Nanobody variants against a Sphingomonas RelE/ParE family toxin

The nanobody covered a surface formed by two helices and the adjoining strands of a type II toxin-antitoxin system RelE/ParE family toxin from an uncultured Sphingomonas sp. This surface mixed hydrophobic side chains with charged ones, many of them basic. All structures and binding changes here were computed, and none was measured in the lab.

Target sequence, possibly one domain of the protein: MLRFRTSEAAKADIRDIERYSRSAFGARAAGEYLRGLRGVFDRIVERPLAGAVVRQFADDLRSVGYRAHRIYYRIEGAEDLVVIRVLHQAQDAASILSDPQ

Starting nanobody: QVQLQESGGGSVQAGGSLKLSCAASGRTIDNLAVGWFRQAPGQDREFVATISTRGRTKYADSVKGRFTISRDNAKNTGYLQMNSLKPEDTAVYYCAADYDFYGNITENADYWGQGTQVTVSS

A model of the two together, with the target as the first chain:
Amino acid sequence: MLRFRTSEAAKADIRDIERYSRSAFGARAAGEYLRGLRGVFDRIVERPLAGAVVRQFADDLRSVGYRAHRIYYRIEGAEDLVVIRVLHQAQDAASILSDPQ
Amino acid sequence: QVQLQESGGGSVQAGGSLKLSCAASGRTIDNLAVGWFRQAPGQDREFVATISTRGRTKYADSVKGRFTISRDNAKNTGYLQMNSLKPEDTAVYYCAADYDFYGNITENADYWGQGTQVTVSS
């Protein structure tokens, strides 16, 4: 049985996504984007092994795409499912994710 | 920028009930978790209850069975129903909101209200 959590860094990523989307595209568009993102989180919780393996950085690191972003998550030991980051495709994920957090 | 405004605090005799409201403005809260914390004089702020974006709830052991958190996204408002109140429930109650879809709100939450006083007398 896996416990689900969202890291503090990923929460900040989600906040930044909402703020950017609202500023660029309006409050309704931002809300819709976040609702879709929440739906991807639900699918990760339901099927944790479906995401693409990201071998570069750590054991059990996986990712799933959502529109312009990728959700990076980890299954830690036997018990924990953790969303680590939610990064825009233009960001340097290799640099960001290899940095100790 | 979400602004949170608590209301519904006041004084009540032990065994009584109060319902706190947390009205949000600036944005809808449908993609935010909502939580309640409280702080008695001279103590650290403590977790009371949280509700996720989809309605999952968590409670501190000290209030479980007596308090019920809820939300009404159409009214952009969270609620805390407090029953069977005890003098030890006396505190300033703070509403919080955070970008955690599953309701794991901590003291690092993004948004906080100003607090509303609840006083429970014997």
């Amino acid at each position: 049985m896996l416990r689900f959590r969202t890291s503090e860094a990923a929460k900040a990523d989600i906040r930044d996504i909402e703020r950017y989307s609202r500023s660029a595209f309006g409050a309704r568009a931002a809300g819709e984007y976040l609702r879709g993102l929440r739906g991807v989180f639900d699918r990760i919780v339901e099927r944790p092994l479906a995401g693409a393996v990201v071998r570069q950085f750590a054991d059990d690191l996986r990712s799933v795409g959502y529109r312009a972003h990728r959700i990076y998550y980890r299954i830690e030991g036997a018990e924990d499912l953790v969303v680590i980051r939610v990064l825009h495709q233009a960001q340097d994920a290799a640099s960001i994710l290899s940095d100790p957090q | 920028q979400v602004q949170l405004q608590e209301s519904g605090g006041g004084s009540v005799q032990a065994g009584g009930s109060l319902k706190l409201s947390c009205a949000a403005s600036g944005r809808t809260i449908d993609n935010l978790a909502v939580g309640w914390f409280r702080q008695a004089p001279g103590q650290d702020r403590e977790f009371v209850a949280t509700i996720s974006t989809r309605g999952r709830t968590k409670y501190a052991d000290s209030v479980k069975g007596r308090f019920t958190i809820s939300r009404d996204n159409a009214k952009n408002t969270g609620y805390l129903q407090m029953n069977s109140l005890k003098p030890e429930d006396t505190a300033v109650y703070y509403c919080a909101a955070d970008y955690d879809f599953y309701g794991n709100i901590t003291e690092n939450a993004d948004y906080w209200g100003q607090g509303t006083q609840v006083t429970v007398s014997s």

Residues are numbered sequentially along each chain, without an antibody numbering scheme. Each variant was built on and compared with the incumbent, the best design up to that point, beginning with the starting nanobody. Edited residues always belong to the binder.

1. Asn31Ser + Tyr102Asp likely made the nanobody a far looser binder. In CDR1, Asn31 had touched target Leu34 and hydrogen-bonded to Arg38 and the Gly31 backbone. In CDR3, Tyr102 had rested against target Phe4 and Val45 and hydrogen-bonded to Asp42. The variant had no reliable pose. A carboxylate probably suited that hydrophobic patch and its acidic neighbor poorly, although the two edits were not separated.

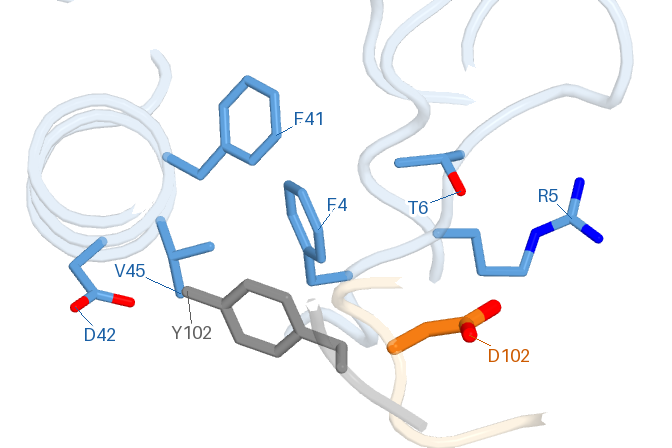
Tyr102Asp beside target Phe4, Asp42 and Val45, with the old side chain gray, the new one orange and target residues blue. These views use one predicted model apiece and draw its polar contacts as dashes; the text counts only contacts that most of the models share.

2. Against the target, Tyr102Val made for a much worse predicted binder. Again the model could not place the nanobody with confidence. Valine is hydrophobic but short, and presumably could not replace the ring's contact with target Phe4 and Val45.

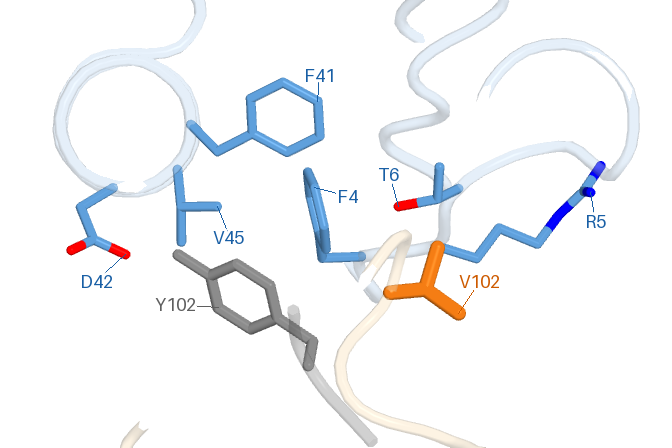
Tyr102Val laid onto the earlier design's pose, near target Phe4, Asp42 and Val45.

3. With Arg27Glu + Asn31Thr, the modelled association seemed to improve, and this variant became the incumbent. Arg27 in CDR1 had formed a salt bridge with target Glu18 but also pressed against the like-charged Arg22. Glu27 lay against Glu18, trading one charge conflict for another. Thr31 gave up the asparagine's hydrogen bonds and packed against target Leu34 and Arg35. The contacts did not show which edit helped.

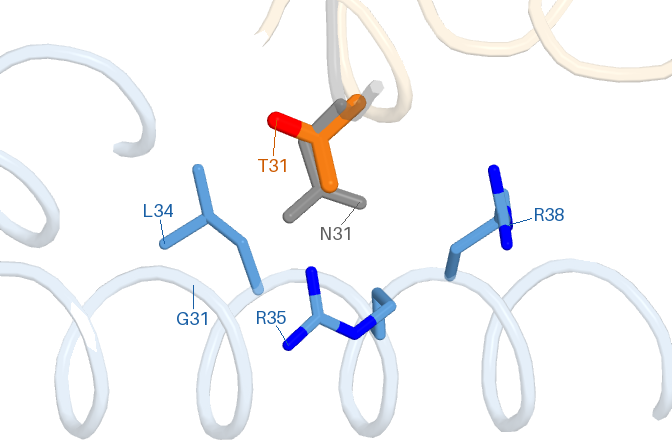
Asn31Thr with target Gly31, Leu34, Arg35 and Arg38.

4. Asp98Glu + Asp110Asn likely loosened binding relative to the incumbent. These CDR3 aspartates had formed salt bridges with target Lys11 and Arg15, respectively. The longer Glu98 still touched Lys11 but lost its bridge and approached the acidic Glu8, while neutral Asn110 kept only a hydrogen bond to Arg15. Either lost charge pair could have contributed.

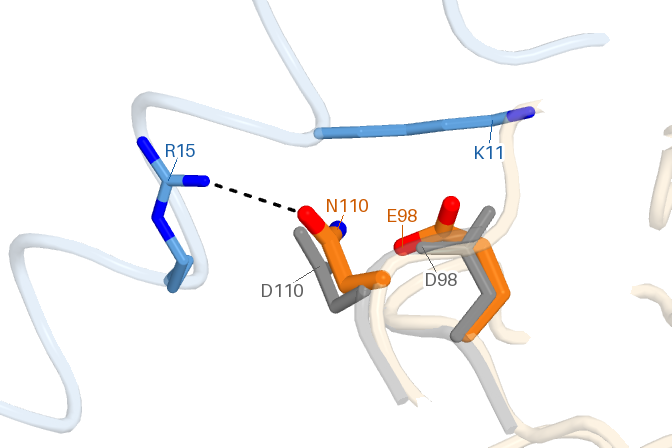
Asp98Glu + Asp110Asn with target Lys11 and Arg15.

5. Thr31Ile + Phe101Leu made for a far worse binder in the prediction. Ile31 touched target Glu18 and Leu34 instead of Leu34 and Arg35. In CDR3, Leu101 kept the phenylalanine's partners, target Ile14, Leu37, Arg38 and Phe41, and added a backbone hydrogen bond to Arg38. Elsewhere, binder Thr53 stopped packing against Arg38, and binder Asn104 lost its backbone hydrogen bond to target Lys11. Leucine may have filled the site less well, but Ile31 could also have been responsible.

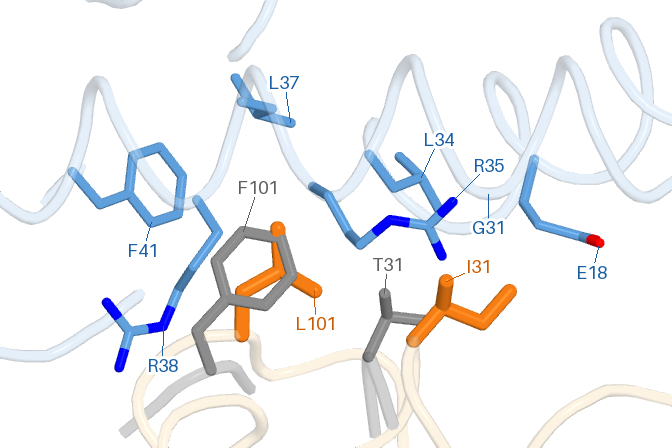
Phe101Leu + Thr31Ile among target Glu18, Leu34, Arg35, Leu37, Arg38 and Phe41.

6. With Phe101Trp, the predicted association seemed to hold, and the incumbent stayed. The larger ring met the same target residues, Ile14, Leu37, Arg38 and Phe41. However, binder Tyr99 lost contact with target Glu18, and binder Asp100 lost its packing and salt bridge with target Lys11. The site apparently accepted a bigger aromatic, at some cost to its neighbors.

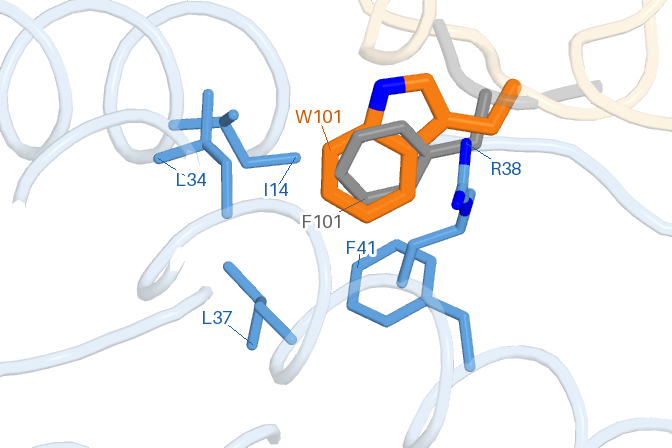
Phe101Trp with target Ile14, Leu37, Arg38 and Phe41.

7. Tyr99Arg + Tyr102Asn likely made the nanobody a much looser binder. No dependable pose emerged. Tyr99 in CDR3 had lain across target Ile14, Arg15, Glu18 and Leu34, where arginine would bring a positive charge close to Arg15. Asn102 also removed the ring beside target Phe4, so either edit might have been enough.

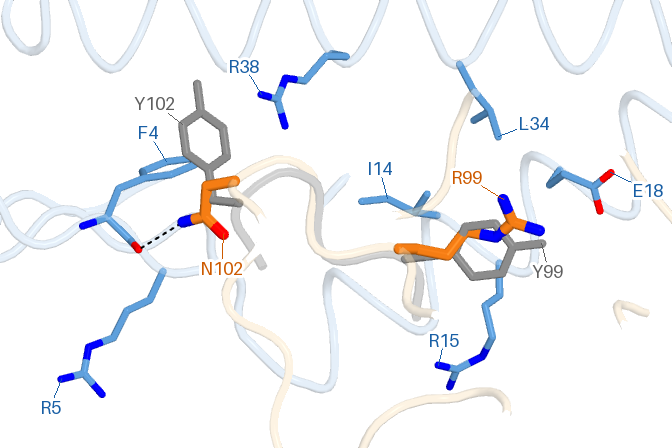
Tyr99Arg + Tyr102Asn near target Phe4, Ile14, Arg15, Glu18 and Leu34.

8. Asp100Asn made for a worse predicted binder. In CDR3, Asn100 still touched target Lys11 and hydrogen-bonded to Thr6, but the salt bridge to Lys11 was gone. Binder Asn104 lost its hydrogen bonds to target Phe4 and Lys11, and binder Thr53 lost one to Arg38. New contacts from binder Gln1, Gly26 and Tyr102 evidently did not compensate. Since the two side chains are similar in shape, the negative charge probably mattered.

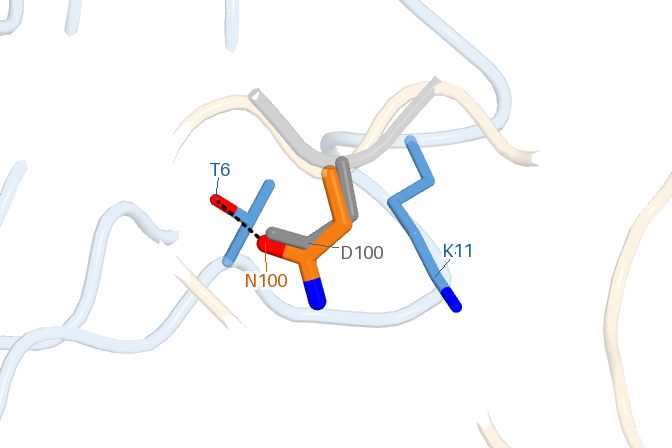
Asp100Asn with target Thr6 and Lys11.

9. With Asn108Glu, the computed association seemed to hold, leaving the incumbent in place. Asn108 in CDR3 had only grazed target Glu8, and the glutamate put a like charge near it. This position was probably too peripheral for the repulsion to count for much.

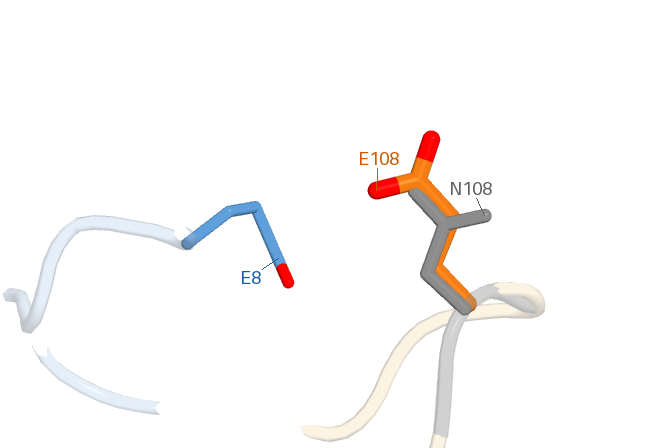
Asn108Glu near target Glu8.

10. Asp30Gln + Asp110Asn likely made the nanobody a looser binder. Asp30 in CDR1 had formed a salt bridge with target Arg35 and a backbone hydrogen bond to Arg38, whereas Gln30 merely brushed Arg35. Asn110 again reduced the bridge with target Arg15 to a hydrogen bond. Both edits removed a charge that complemented the target, and their shares could not be separated.

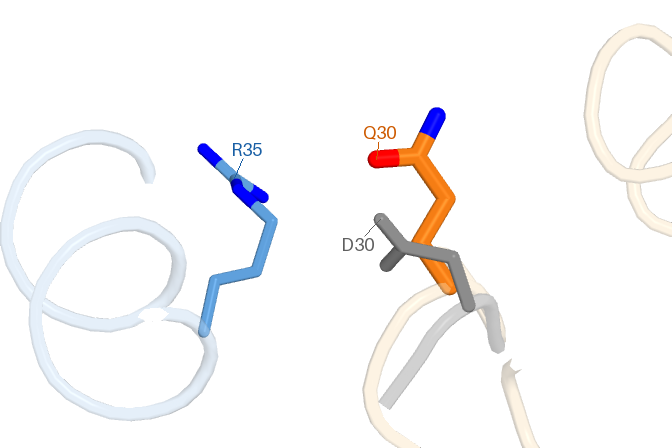
Asp30Gln near target Arg35.

11. Tyr99Phe + Phe101Trp made for a far worse modelled binder. Both rings kept their target partners, but binder Asp100 and Asn104 lost their contacts with target Lys11. Because Phe101Trp alone had changed little, the result pointed to the missing Tyr99 hydroxyl, at least alongside Trp101. No hydrogen bond from that hydroxyl had been seen to explain it.

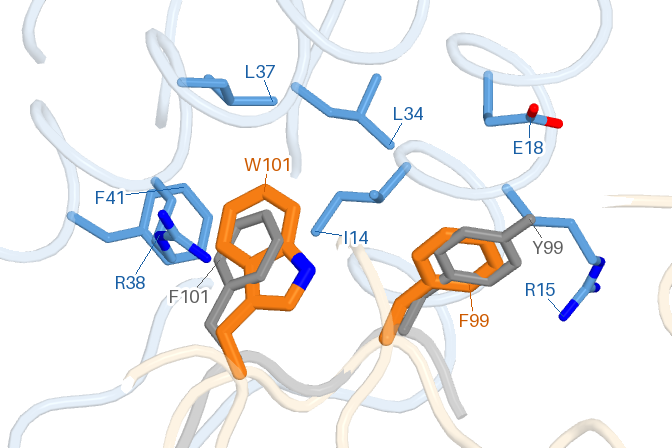
Phe101Trp + Tyr99Phe with target Ile14, Arg15, Glu18, Leu34, Leu37, Arg38 and Phe41.

12. With Arg54Val + Tyr99Glu, the predicted association seemed to deteriorate sharply. The model found no trustworthy pose. Arg54 in CDR2 had formed a salt bridge with target Asp42, despite lying near Arg38, and valine could not supply that bond. Glu99 replaced a broad ring with a negative charge near target Glu18. Either change was a plausible cause.

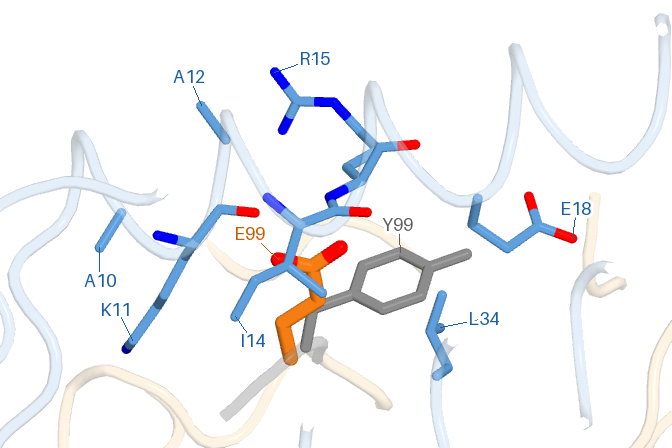
Tyr99Glu laid onto the earlier design's pose, near target Ile14, Arg15, Glu18 and Leu34.

13. Glu27Gln + Thr57Ala likely made the nanobody a tighter binder, and both edits passed into the new incumbent. Neutral Gln27 packed against target Glu18 and Arg22, without the charge conflict that arginine and glutamate had each met there. Position 57 in CDR2 had no lasting target contact before or after. Relief of repulsion was the simpler explanation, though an indirect effect of Ala57 remained possible.

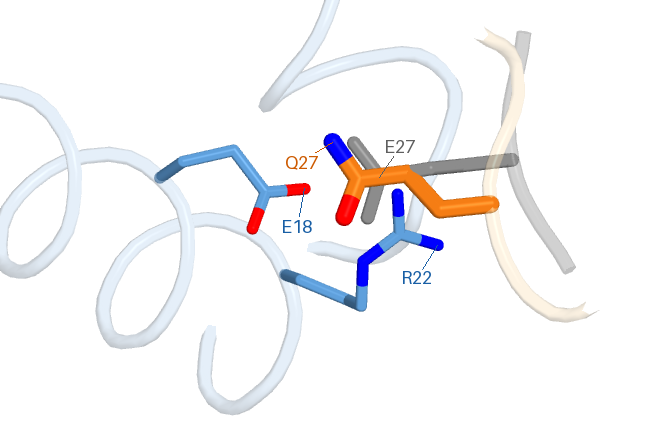
Glu27Gln with target Glu18 and Arg22.

14. Tyr102Phe made for a better predicted binder and became the incumbent. Removing the hydroxyl cost the hydrogen bond to target Asp42, but the ring now touched Arg5, Phe41 and Val83 as well as Phe4 and Val45. It apparently settled more fully into the hydrophobic patch. Binder Thr31 and Asp100 picked up contacts with target Arg35 and Thr6, respectively, while binder Gln27 left Arg22 and Thr53 lost its hydrogen bond to Arg38.

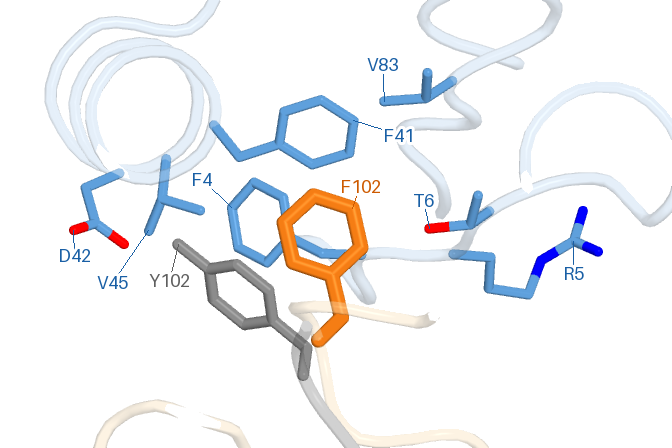
Tyr102Phe among target Phe4, Arg5, Phe41, Asp42, Val45 and Val83.

15. With Tyr99Asp + Thr106Pro, the modelled association seemed to deteriorate greatly. The pose was too uncertain to read contacts from. Aspartate presumably could not cover target Ile14 and Leu34 as the tyrosine had. Thr106 had only skimmed target Glu8, but proline could have altered the shape of CDR3.

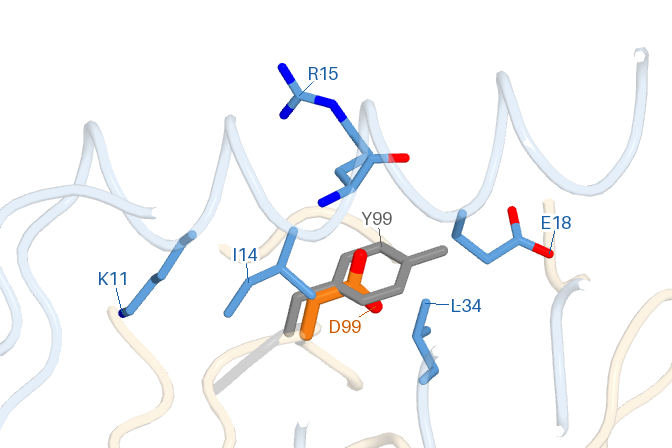
Tyr99Asp laid onto the earlier design's pose, near target Ile14, Arg15, Glu18 and Leu34.

16. Thr31Gln + Phe102Ile likely left the nanobody far looser than the incumbent. Gln31 kept the contacts with target Leu34 and Arg35, but Ile102 reached only Phe4. Binder Asp100 and Asn104 lost their bonds to target Lys11, and binder Arg54 no longer packed against Arg38. The reduced packing at 102 was the likelier cause, though it was not isolated.

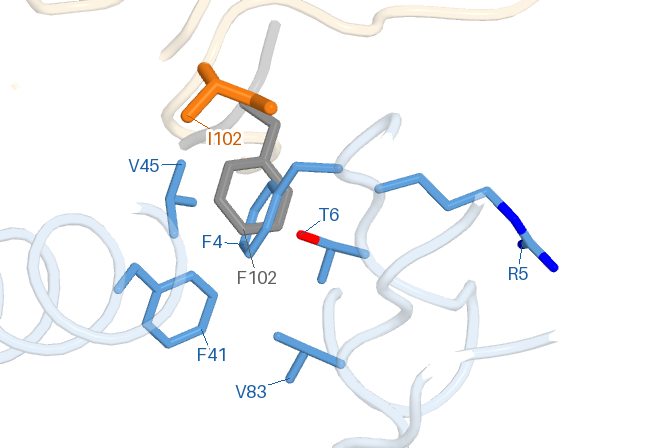
Phe102Ile with target Phe4, Arg5, Phe41, Val45 and Val83.

17. Asp30Glu + Phe101Met made for a worse computed binder. Glu30 preserved the salt bridges that Asp30 by then made with target Arg35 and Arg38, and added packing against Arg35. Met101 kept target Leu37, Arg38 and Phe41 but missed Ile14. Binder Asp100 and Asn104 again lost their bonds to target Lys11, and binder Thr53 lost its packing with Arg38. The contacts suggested, without proving, that the missing ring was responsible.

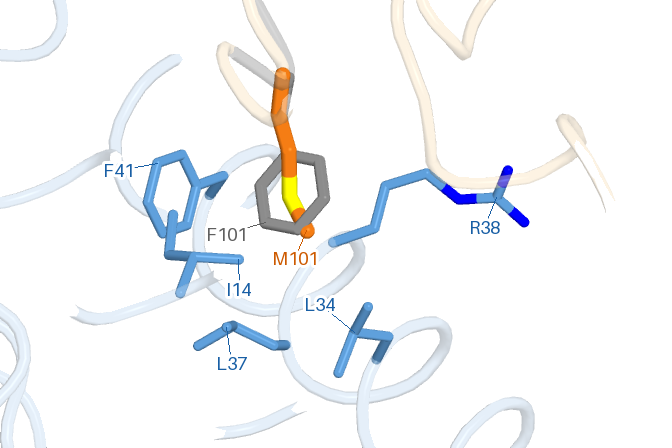
Phe101Met with target Ile14, Leu37, Arg38 and Phe41.

18. With Phe102Leu, the predicted association seemed to deteriorate markedly. Leucine retained target Phe4, Arg5 and Phe41 but fell short of Val45 and Val83. As with valine, hydrophobicity alone was insufficient, suggesting that the patch needed the length and flat face of a ring.

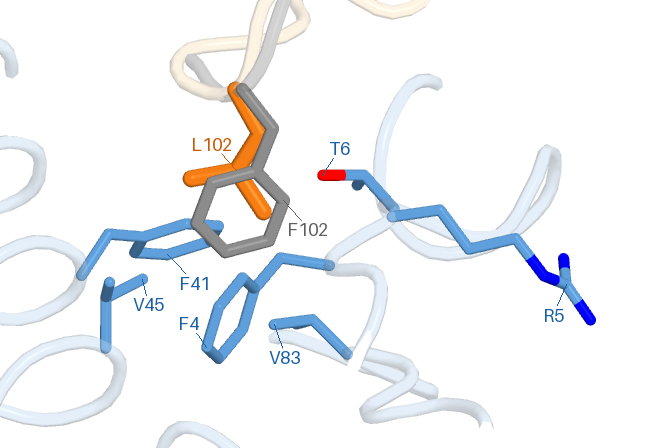
Phe102Leu with target Phe4, Arg5, Phe41, Val45 and Val83.

The best design overall was variant 14, which differed from the start by Arg27Gln + Asn31Thr + Thr57Ala + Tyr102Phe. It was predicted to bind far better than the starting nanobody, with a confidently modelled interface.

Final sequence: QVQLQESGGGSVQAGGSLKLSCAASGQTIDTLAVGWFRQAPGQDREFVATISTRGRAKYADSVKGRFTISRDNAKNTGYLQMNSLKPEDTAVYYCAADYDFFGNITENADYWGQGTQVTVSS

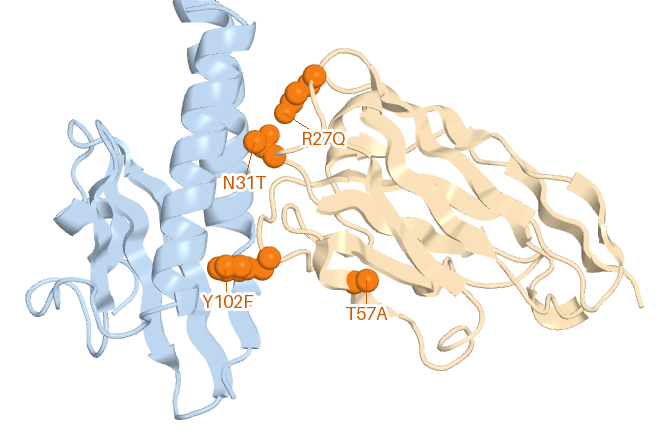
The whole final complex, with the target pale blue, the binder pale orange and side chains that differ from the start as orange spheres.

Against this target, the predictions favored an interface carried by three CDR3 rings. Binder Tyr99 lay across target Ile14, Arg15, Glu18 and Leu34. Phe101 sat among target Ile14, Leu37, Arg38 and Phe41, where tryptophan was also tolerated on its own. At 102, phenylalanine best suited the patch around target Phe4, Phe41, Val45 and Val83.

Around the rings, the predictions favored acidic side chains facing the target's basic ones: binder Asp98 and Asp100 at Lys11, Asp110 at Arg15, and Asp30 at Arg35 and Arg38. Only Asp100 was tested alone. The best design also kept binder Arg54 paired with target Asp42, and had a neutral glutamine at 27 and a small threonine at 31. The changes to avoid, on these predictions, were replacing the rings with aliphatic or charged side chains, neutralizing the aspartates and, more tentatively, removing the Tyr99 hydroxyl or placing either charge at 27.